Side-chain replacements in a minibinder against a DUF4426 protein

A phenylalanine on a short helix stands out at this site on a DUF4426 domain-containing protein from Gammaproteobacteria. Around it, helices, strands and loops offer a mix of nonpolar and charged side chains.

Target sequence: MRVALSILLSLCLLGTAQAEQKQRFGNYDVHYSIVNTTFLKPDVAKAYGITRGDDRFILNISVRELQADGSDVARKSEVSGTVFNLIHRKSLDFQEIDERDAIYYIAQFTADNKEMLDFTLSIKPDSSARSYKLQFNKKLYTGK

Starting minibinder, 73 residues: DAEREEAKRELRALARRLAENDPKFAGFSEEEIFDGLMYNYGFDPAKGLPPEQRLTIDQFLLVLRLERRAARQ

A model of the two together, with the target as the first chain:
Amino acid sequence: MRVALSILLSLCLLGTAQAEQKQRFGNYDVHYSIVNTTFLKPDVAKAYGITRGDDRFILNISVRELQADGSDVARKSEVSGTVFNLIHRKSLDFQEIDERDAIYYIAQFTADNKEMLDFTLSIKPDSSARSYKLQFNKKLYTGK
Amino acid sequence: DAEREEAKRELRALARRLAENDPKFAGFSEEEIFDGLMYNYGFDPAKGLPPEQRLTIDQFLLVLRLERRAARQ
Repeated sequence: MRVALSILLSLCLLGTAQAEQKQRFGNYDVHYSIVNTTFLKPDVAKAYGITRGDDRFILNISVRELQADGSDVARKSEVSGTVFNLIHRKSLDFQEIDERDAIYYIAQFTADNKEMLDFTLSIKPDSSARSYKLQFNKKLYTGK
Repeated sequence: DAEREEAKRELRALARRLAENDPKFAGFSEEEIFDGLMYNYGFDPAKGLPPEQRLTIDQFLLVLRLERRAARQ
């Protein structure tokens, strides 16, 4: 029992590293992830104007520029895009969160349980002359 | 009970490992990481959340950074 719980907790954090979502464009790694808003403490969600709910999510975009020494650095970027549910296409409203060694772009959206959503994003790092198109789909699960 | 206290010790040990060894958690203290683990795995007494949370590392880091920035008003 105790060993199984410890292994499970480790697998929940470490084992999901290979499920991390990113795409490389030239010298940039663009990381994208979705979090259900119920994982945010109520006062934290309020500080960012995020409505908590089982059907409410945030999309996070983080742009990292690869350096010659193998490290990466956060880059400010112009981030825009849409989410499509086979019926409606809605614009995502991104806010920039700048915290020293990280720069995040977060946007709220809603989804029904088991809904498949298509994301189409335009990302232009400030250090790049061009924009990059990031497309992915995601099946969303509500808590109930 | 003793089972719940053992789980909390395991979460603190995990938080220490992440703070000390994982470059993604650079700049986070063991205590910041531990508090986040406690909340997300349902060991916060005020919340009563279930322990089976399945955040990826990037999702957990997002939550931690939003929390830390909100605290720095």

Every structure and binding outcome described here is computed, not measured. Each mutant is made from the current lead, initially the starting design, and compared with it. All replacements are in the binder.

Q: What follows from changing Leu18 to His and Leu37 to Phe?

A: The pair is predicted to weaken binding. Position 18 has no stable target contact either way. Phe37 newly reaches target Leu14, but binder Ala70 loses its packing and backbone hydrogen bond with target Tyr48. Neither replacement can be blamed alone.

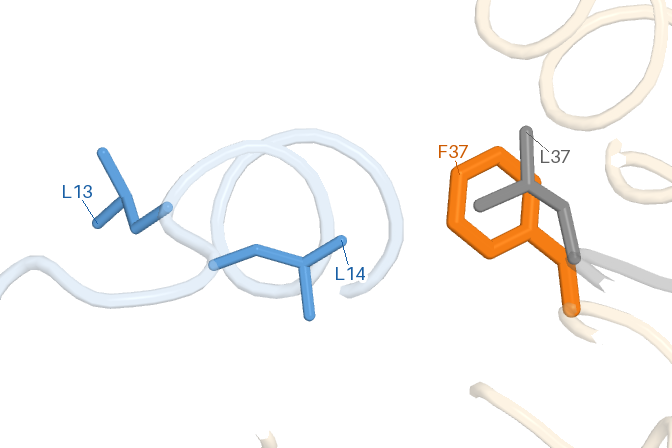
Leu37 to Phe, with the old side chain gray, the new one orange, and target Leu13 and Leu14 blue. These views use one predicted model apiece and draw its polar contacts as dashes; the description keeps to bonds found in a majority of the models.

Q: How does Tyr41 to His, in the second helix, fare?

A: Predicted binding is about the same, and the current lead stays. The tyrosine has no lasting target contact, and the histidine only grazes target Leu11. The binder shifts, bringing its Leu14 against that same residue.

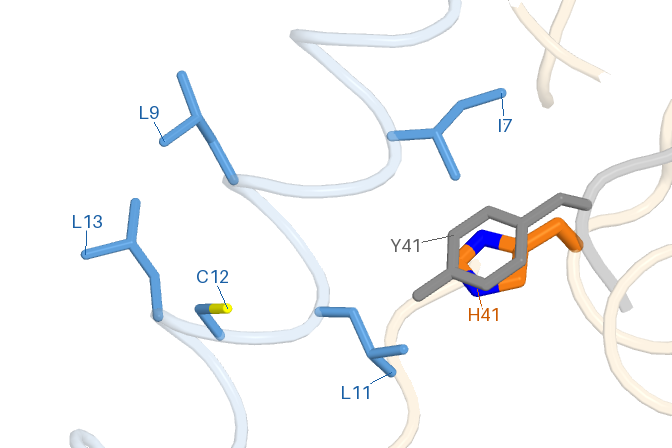
Tyr41 to His near target Leu11, Cys12 and Leu13.

Q: What do Val63 to Ile and Leu66 to Phe do in the third helix?

A: They are predicted to diminish binding. Ile63 adds target Val35 and Phe39 to its Leu40 contact. Phe66 keeps target Tyr48 but trades Ile97 for Leu40, Ile58 and Ile106. Binder Arg65 and Arg68 lose their salt bridges to target Glu99, so the added bulk may disturb how the helix sits.

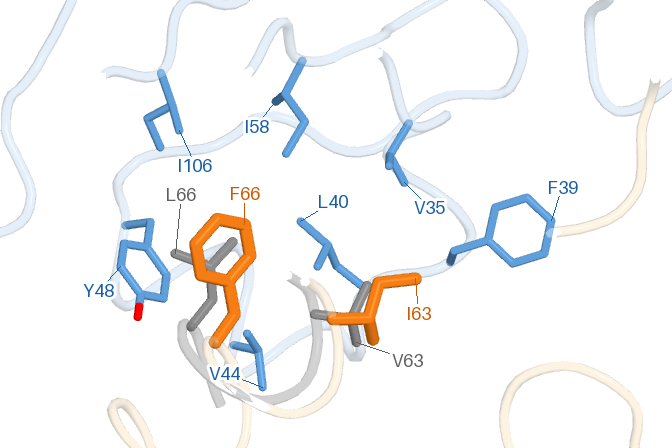
Val63 to Ile and Leu66 to Phe among target Val35, Phe39, Leu40 and Tyr48.

Q: What about Leu55 to Phe, in the loop before the third helix?

A: This is predicted to weaken binding. Leucine rests against target Phe39, whereas the mutant cannot be placed reliably. The rigid ring may fit poorly, but there are no dependable contacts to confirm that.

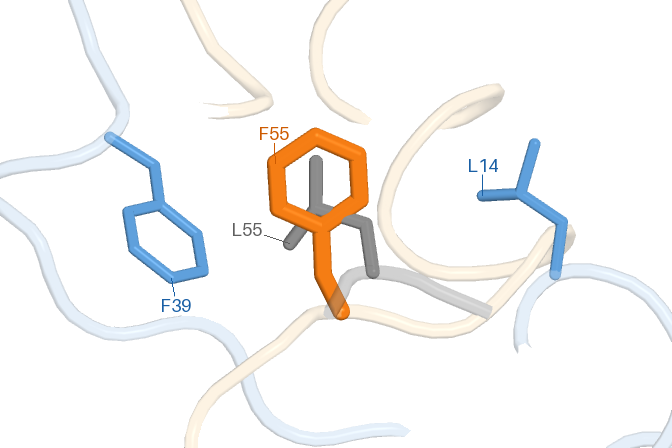
Leu55 to Phe beside target Leu14 and Phe39.

Q: What is the effect of Glu3 to Ala, in the first helix?

A: It is predicted to strengthen binding, and this mutant becomes the current lead. Glutamate packs against target Arg2 and forms a salt bridge with it, while alanine has no stable partner. The binder repositions, so the bridge may have held it in a less favorable arrangement.

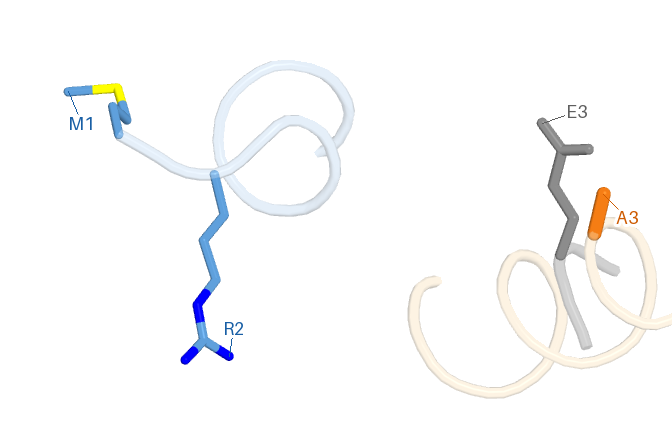
Glu3 to Ala near target Met1 and Arg2.

Q: How does the design respond to Leu66 to Gly with Glu67 to Asp?

A: The combination is predicted to diminish binding sharply. Gly66 keeps the backbone hydrogen bond to target Tyr48 but has no side chain to cover Tyr48 and Ile97. Asp67 swaps packing against target Lys41 and Val44 for a Lys41 salt bridge, close to the like charge of target Asp43. The binder moves, and its Asp35 loses a bridge to that lysine.

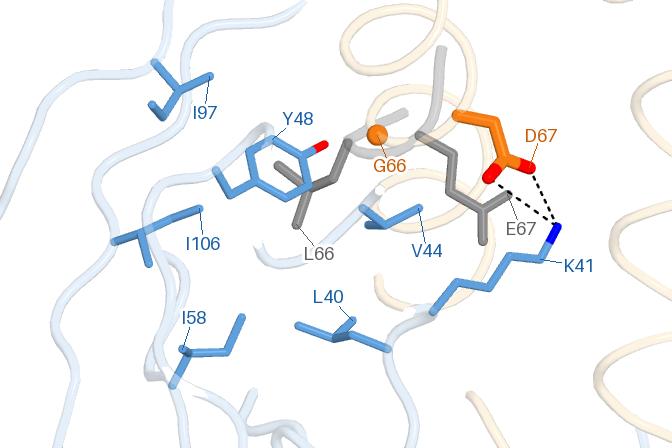
Leu66 to Gly and Glu67 to Asp with target Lys41, Val44, Tyr48 and Ile97.

Q: What comes of Tyr39 to Gly plus Glu67 to Met?

A: Together they are predicted to weaken binding. The tyrosine lies against target Phe39, Leu40 and Lys41 and hydrogen-bonds to Arg52 and the Leu40 backbone, while glycine merely brushes Phe39. Met67 keeps target Val44 but loses Lys41. Removing the ring is a plausible cause, though it is not tested alone.

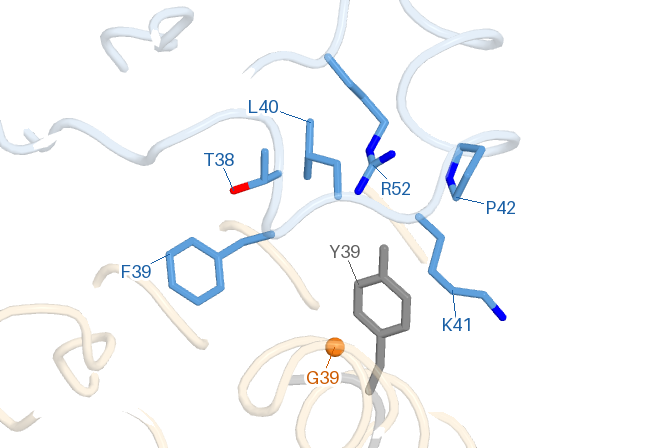
Tyr39 to Gly beside target Phe39, Leu40, Lys41 and Arg52.

Q: What happens with Asn40 to Ile and Gln59 to Glu?

A: They are predicted to boost binding, and both join Ala3 in the current lead. Position 40 still meets target Phe39, now with a nonpolar side chain that should suit the ring. Position 59 keeps target Val35, adds Ser33, and moves its hydrogen bond from the Ile34 backbone to Gln21. Either replacement or both may supply the gain, which comes although binder Tyr39 loses its hydrogen bond to target Leu40.

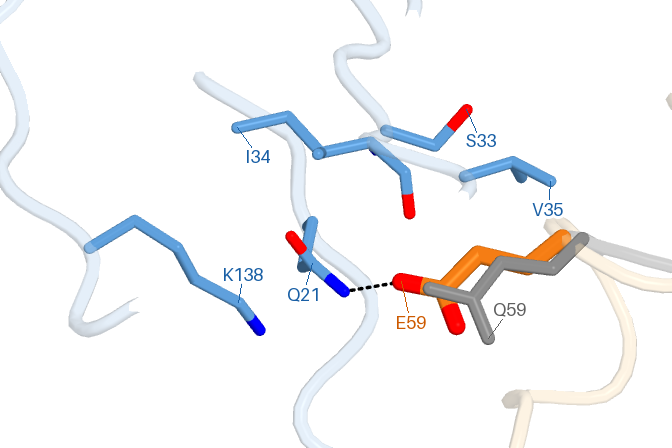
Gln59 to Glu with target Gln21, Ser33, Ile34 and Val35.

Q: How do Gln53 to Phe and Leu62 to Phe fare?

A: They leave predicted binding essentially unchanged and are not kept. Phe53 lies against target Tyr141 through Lys144, which glutamine only skims. Phe62 adds target Val35 and Ile58 to leucine's partners, Asn60, Tyr104 and Ile106. The binder shifts, and the broader contact brings no evident benefit.

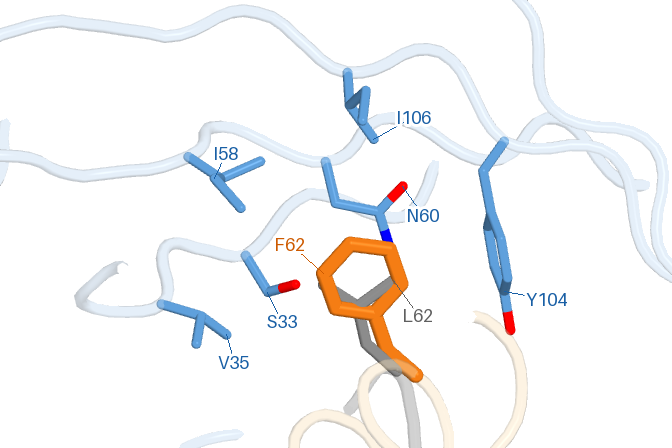
Leu62 to Phe among target Val35, Ile58, Asn60, Tyr104 and Ile106.

Q: What if Leu62 to Phe comes with Gly48 to Pro?

A: Predicted binding holds level, so the current lead remains. Loop position 48 makes no stable target contact as either residue. Phe62 again adds target Val35, while binder Arg65 loses its salt bridge and hydrogen bond to target Glu99.

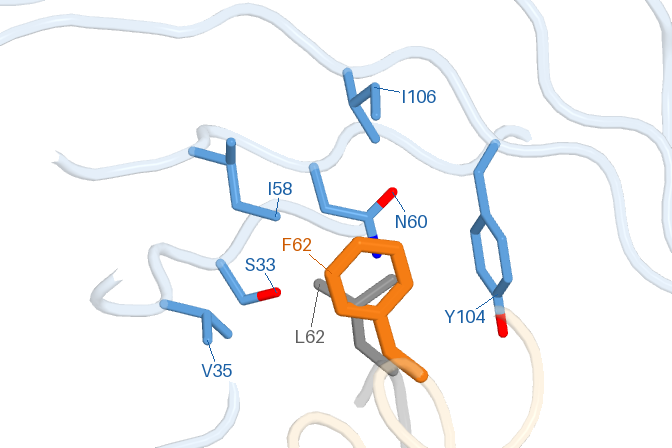
Leu62 to Phe with target Val35, Asn60, Tyr104 and Ile106.

Q: What results from the loop replacements Leu49 to Ile and Glu52 to Tyr?

A: They are predicted to diminish binding. Position 49 leaves target Phe39 and scarcely reaches Ile7, while position 52 meets target Tyr141 either way. Binder Arg65 also lets go of target Glu99. Either loss could contribute.

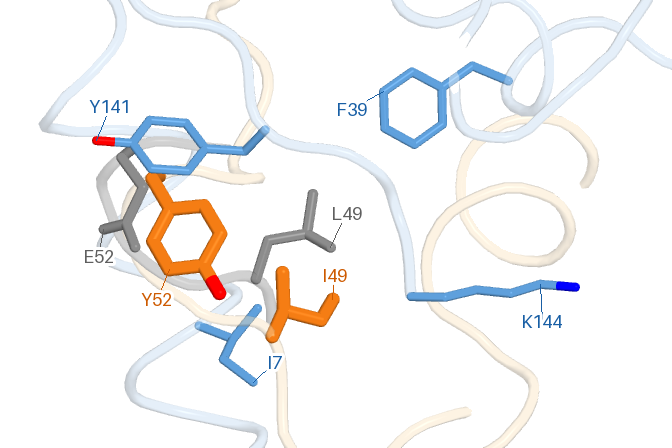
Leu49 to Ile and Glu52 to Tyr near target Ile7, Phe39 and Tyr141.

Q: What does Glu10 to Phe do in the first helix?

A: This replacement is predicted to weaken binding. Glutamate lies against target Leu9, but phenylalanine, though more hydrophobic, finds no steady partner. The hydrogen bond from binder Arg65 to the backbone of target Glu99 also disappears.

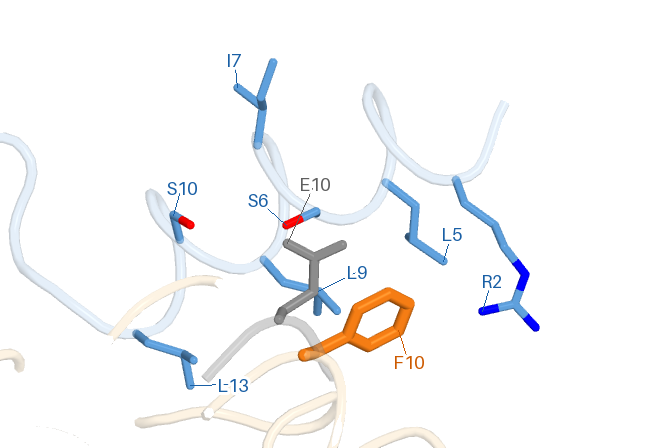
Glu10 to Phe near target Leu5, Ser6 and Leu9.

Q: How does Leu62 to Phe perform alongside Arg69 to His?

A: Little changes in predicted binding, and neither is carried forward. Phe62 again spreads onto target Val35 and Ile58. His69 keeps target Ile97 and exchanges arginine's contacts with Asp98 and Glu99 for packing and a hydrogen bond with Tyr48, possibly an even trade.

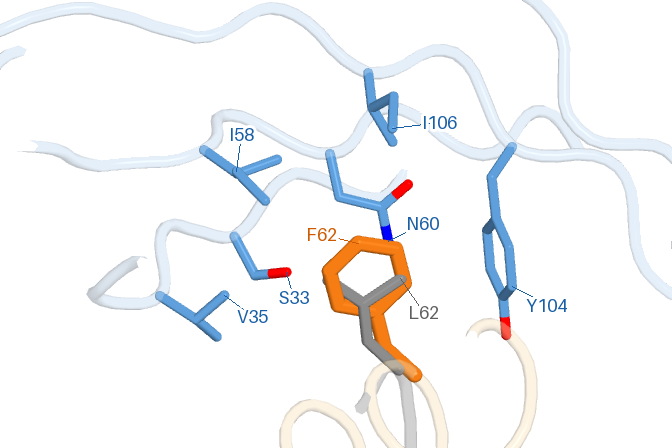
Leu62 to Phe beside target Val35, Ile58 and Tyr104.

Q: What is the outcome of Lys24 to Arg with Glu59 to Phe?

A: The pair is predicted to weaken binding greatly. Position 24 has no lasting target contact before or after. Phe59 meets target Val35 and Phe39 but gives up Ser33 and the Gln21 hydrogen bond. The binder shifts, pulling its Leu55 off target Phe39 and its Val63 off target Leu40. This points to position 59 without isolating it.

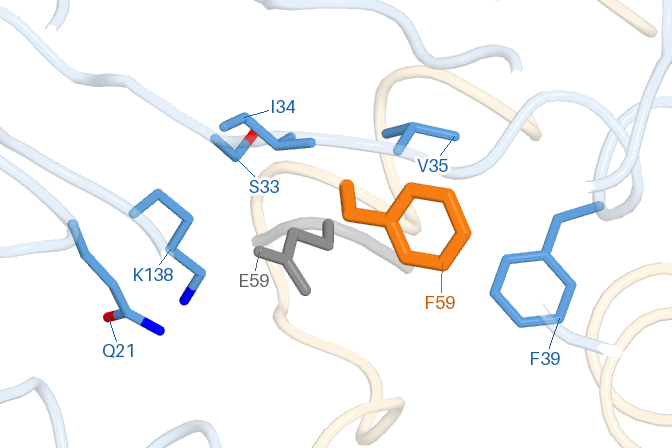
Glu59 to Phe with target Gln21, Ser33, Val35 and Phe39.

Q: What follows from Leu11 to His, in the first helix?

A: It is predicted to diminish binding. Leucine sits against target Leu13, which the more polar histidine hardly reaches, suggesting that a nonpolar match matters here. Binder Arg65 also loses its hold on target Glu99.

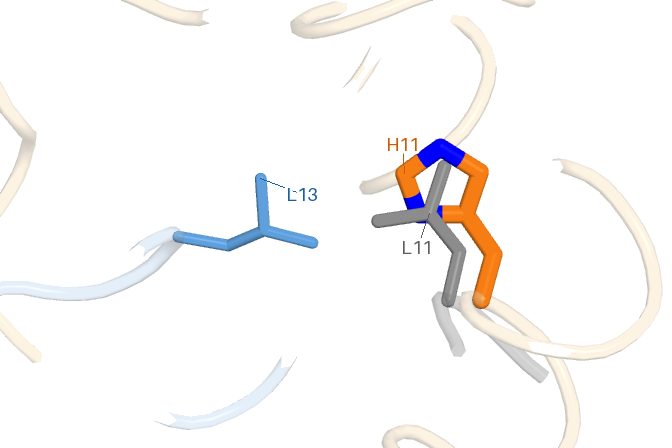
Leu11 to His beside target Leu13.

Q: How does Leu66 to Ala fare?

A: This single replacement is predicted to weaken binding severely. Alanine still touches target Tyr48 but loses Ile97 and the backbone hydrogen bond to Tyr48. Binder Val63 also leaves target Leu40. A methyl group seems too small to span the space that leucine fills.

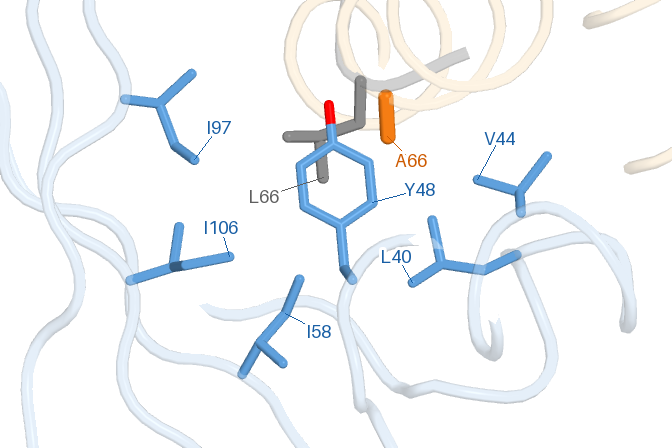
Leu66 to Ala among target Leu40, Tyr48 and Ile97.

Q: What do Glu6 to Ala and Glu10 to Gln bring?

A: Predicted binding stays much the same, and the current lead is retained. Position 6 has no stable partner either way, and position 10 moves from target Leu9 to Leu5. The binder resettles, with its Leu14 on target Leu13 and its Tyr41 on target Cys12.

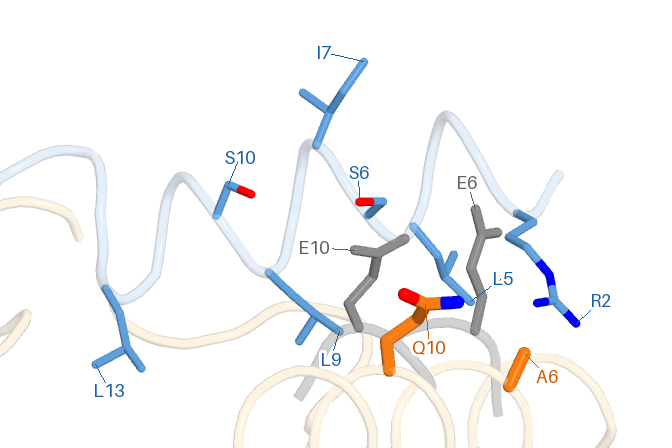
Glu6 to Ala and Glu10 to Gln near target Arg2, Leu5 and Leu9.

Q: What is the effect of Arg65 to Leu, in the third helix?

A: It is predicted to diminish binding. Arginine forms salt bridges with target Glu99 and Asp101 and hydrogen-bonds to Tyr104 and the Glu99 backbone. Leucine keeps only the packing against target Tyr104, so this acidic patch appears to prefer a positive hydrogen-bond donor.

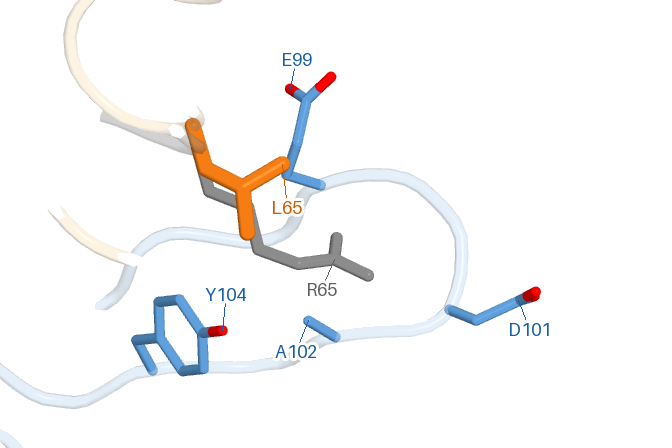
Arg65 to Leu with target Glu99, Asp101 and Tyr104.

The best design overall carries Glu3 to Ala, Asn40 to Ile and Gln59 to Glu, which together are predicted to strengthen binding greatly over the start.

Final sequence: DAAREEAKRELRALARRLAENDPKFAGFSEEEIFDGLMYIYGFDPAKGLPPEQRLTIDEFLLVLRLERRAARQ

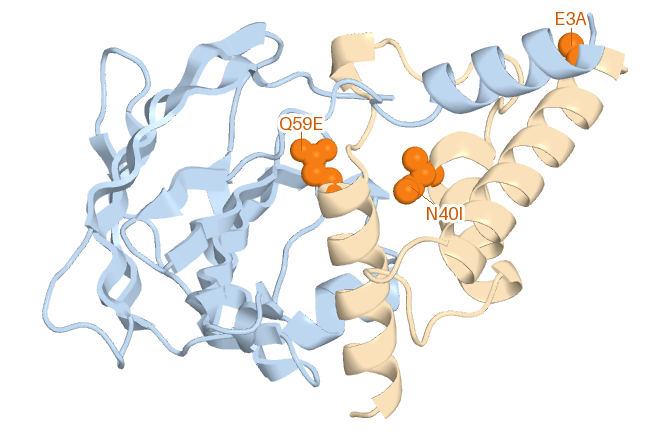
The final complex, with the target pale blue, the binder pale orange, and the side chains that differ from the start as orange spheres.

The predictions favor a binder anchored by its third helix. They support leucine at binder position 66, against target Tyr48 and Ile97, and arginine at 65, facing target Glu99 and Asp101. Position 62 accepts leucine or phenylalanine against the target's strands. Glutamate at 59, hydrogen-bonded to target Gln21, is favored jointly with isoleucine at 40. That isoleucine joins binder Tyr39, Leu49 and Leu55 around target Phe39. In the first helix, the predictions prefer nonpolar Leu11 against target Leu13, and alanine over glutamate at 3.

The clearest thing to avoid is shrinking binder Leu66. The predictions also disfavor phenylalanine at 10 or 55 and, on evidence from paired replacements only, phenylalanine at 37, 59 or 66 and glycine at 39. Extra nonpolar contact brings no predicted gain when the binder's arginines lose their grip on target Glu99.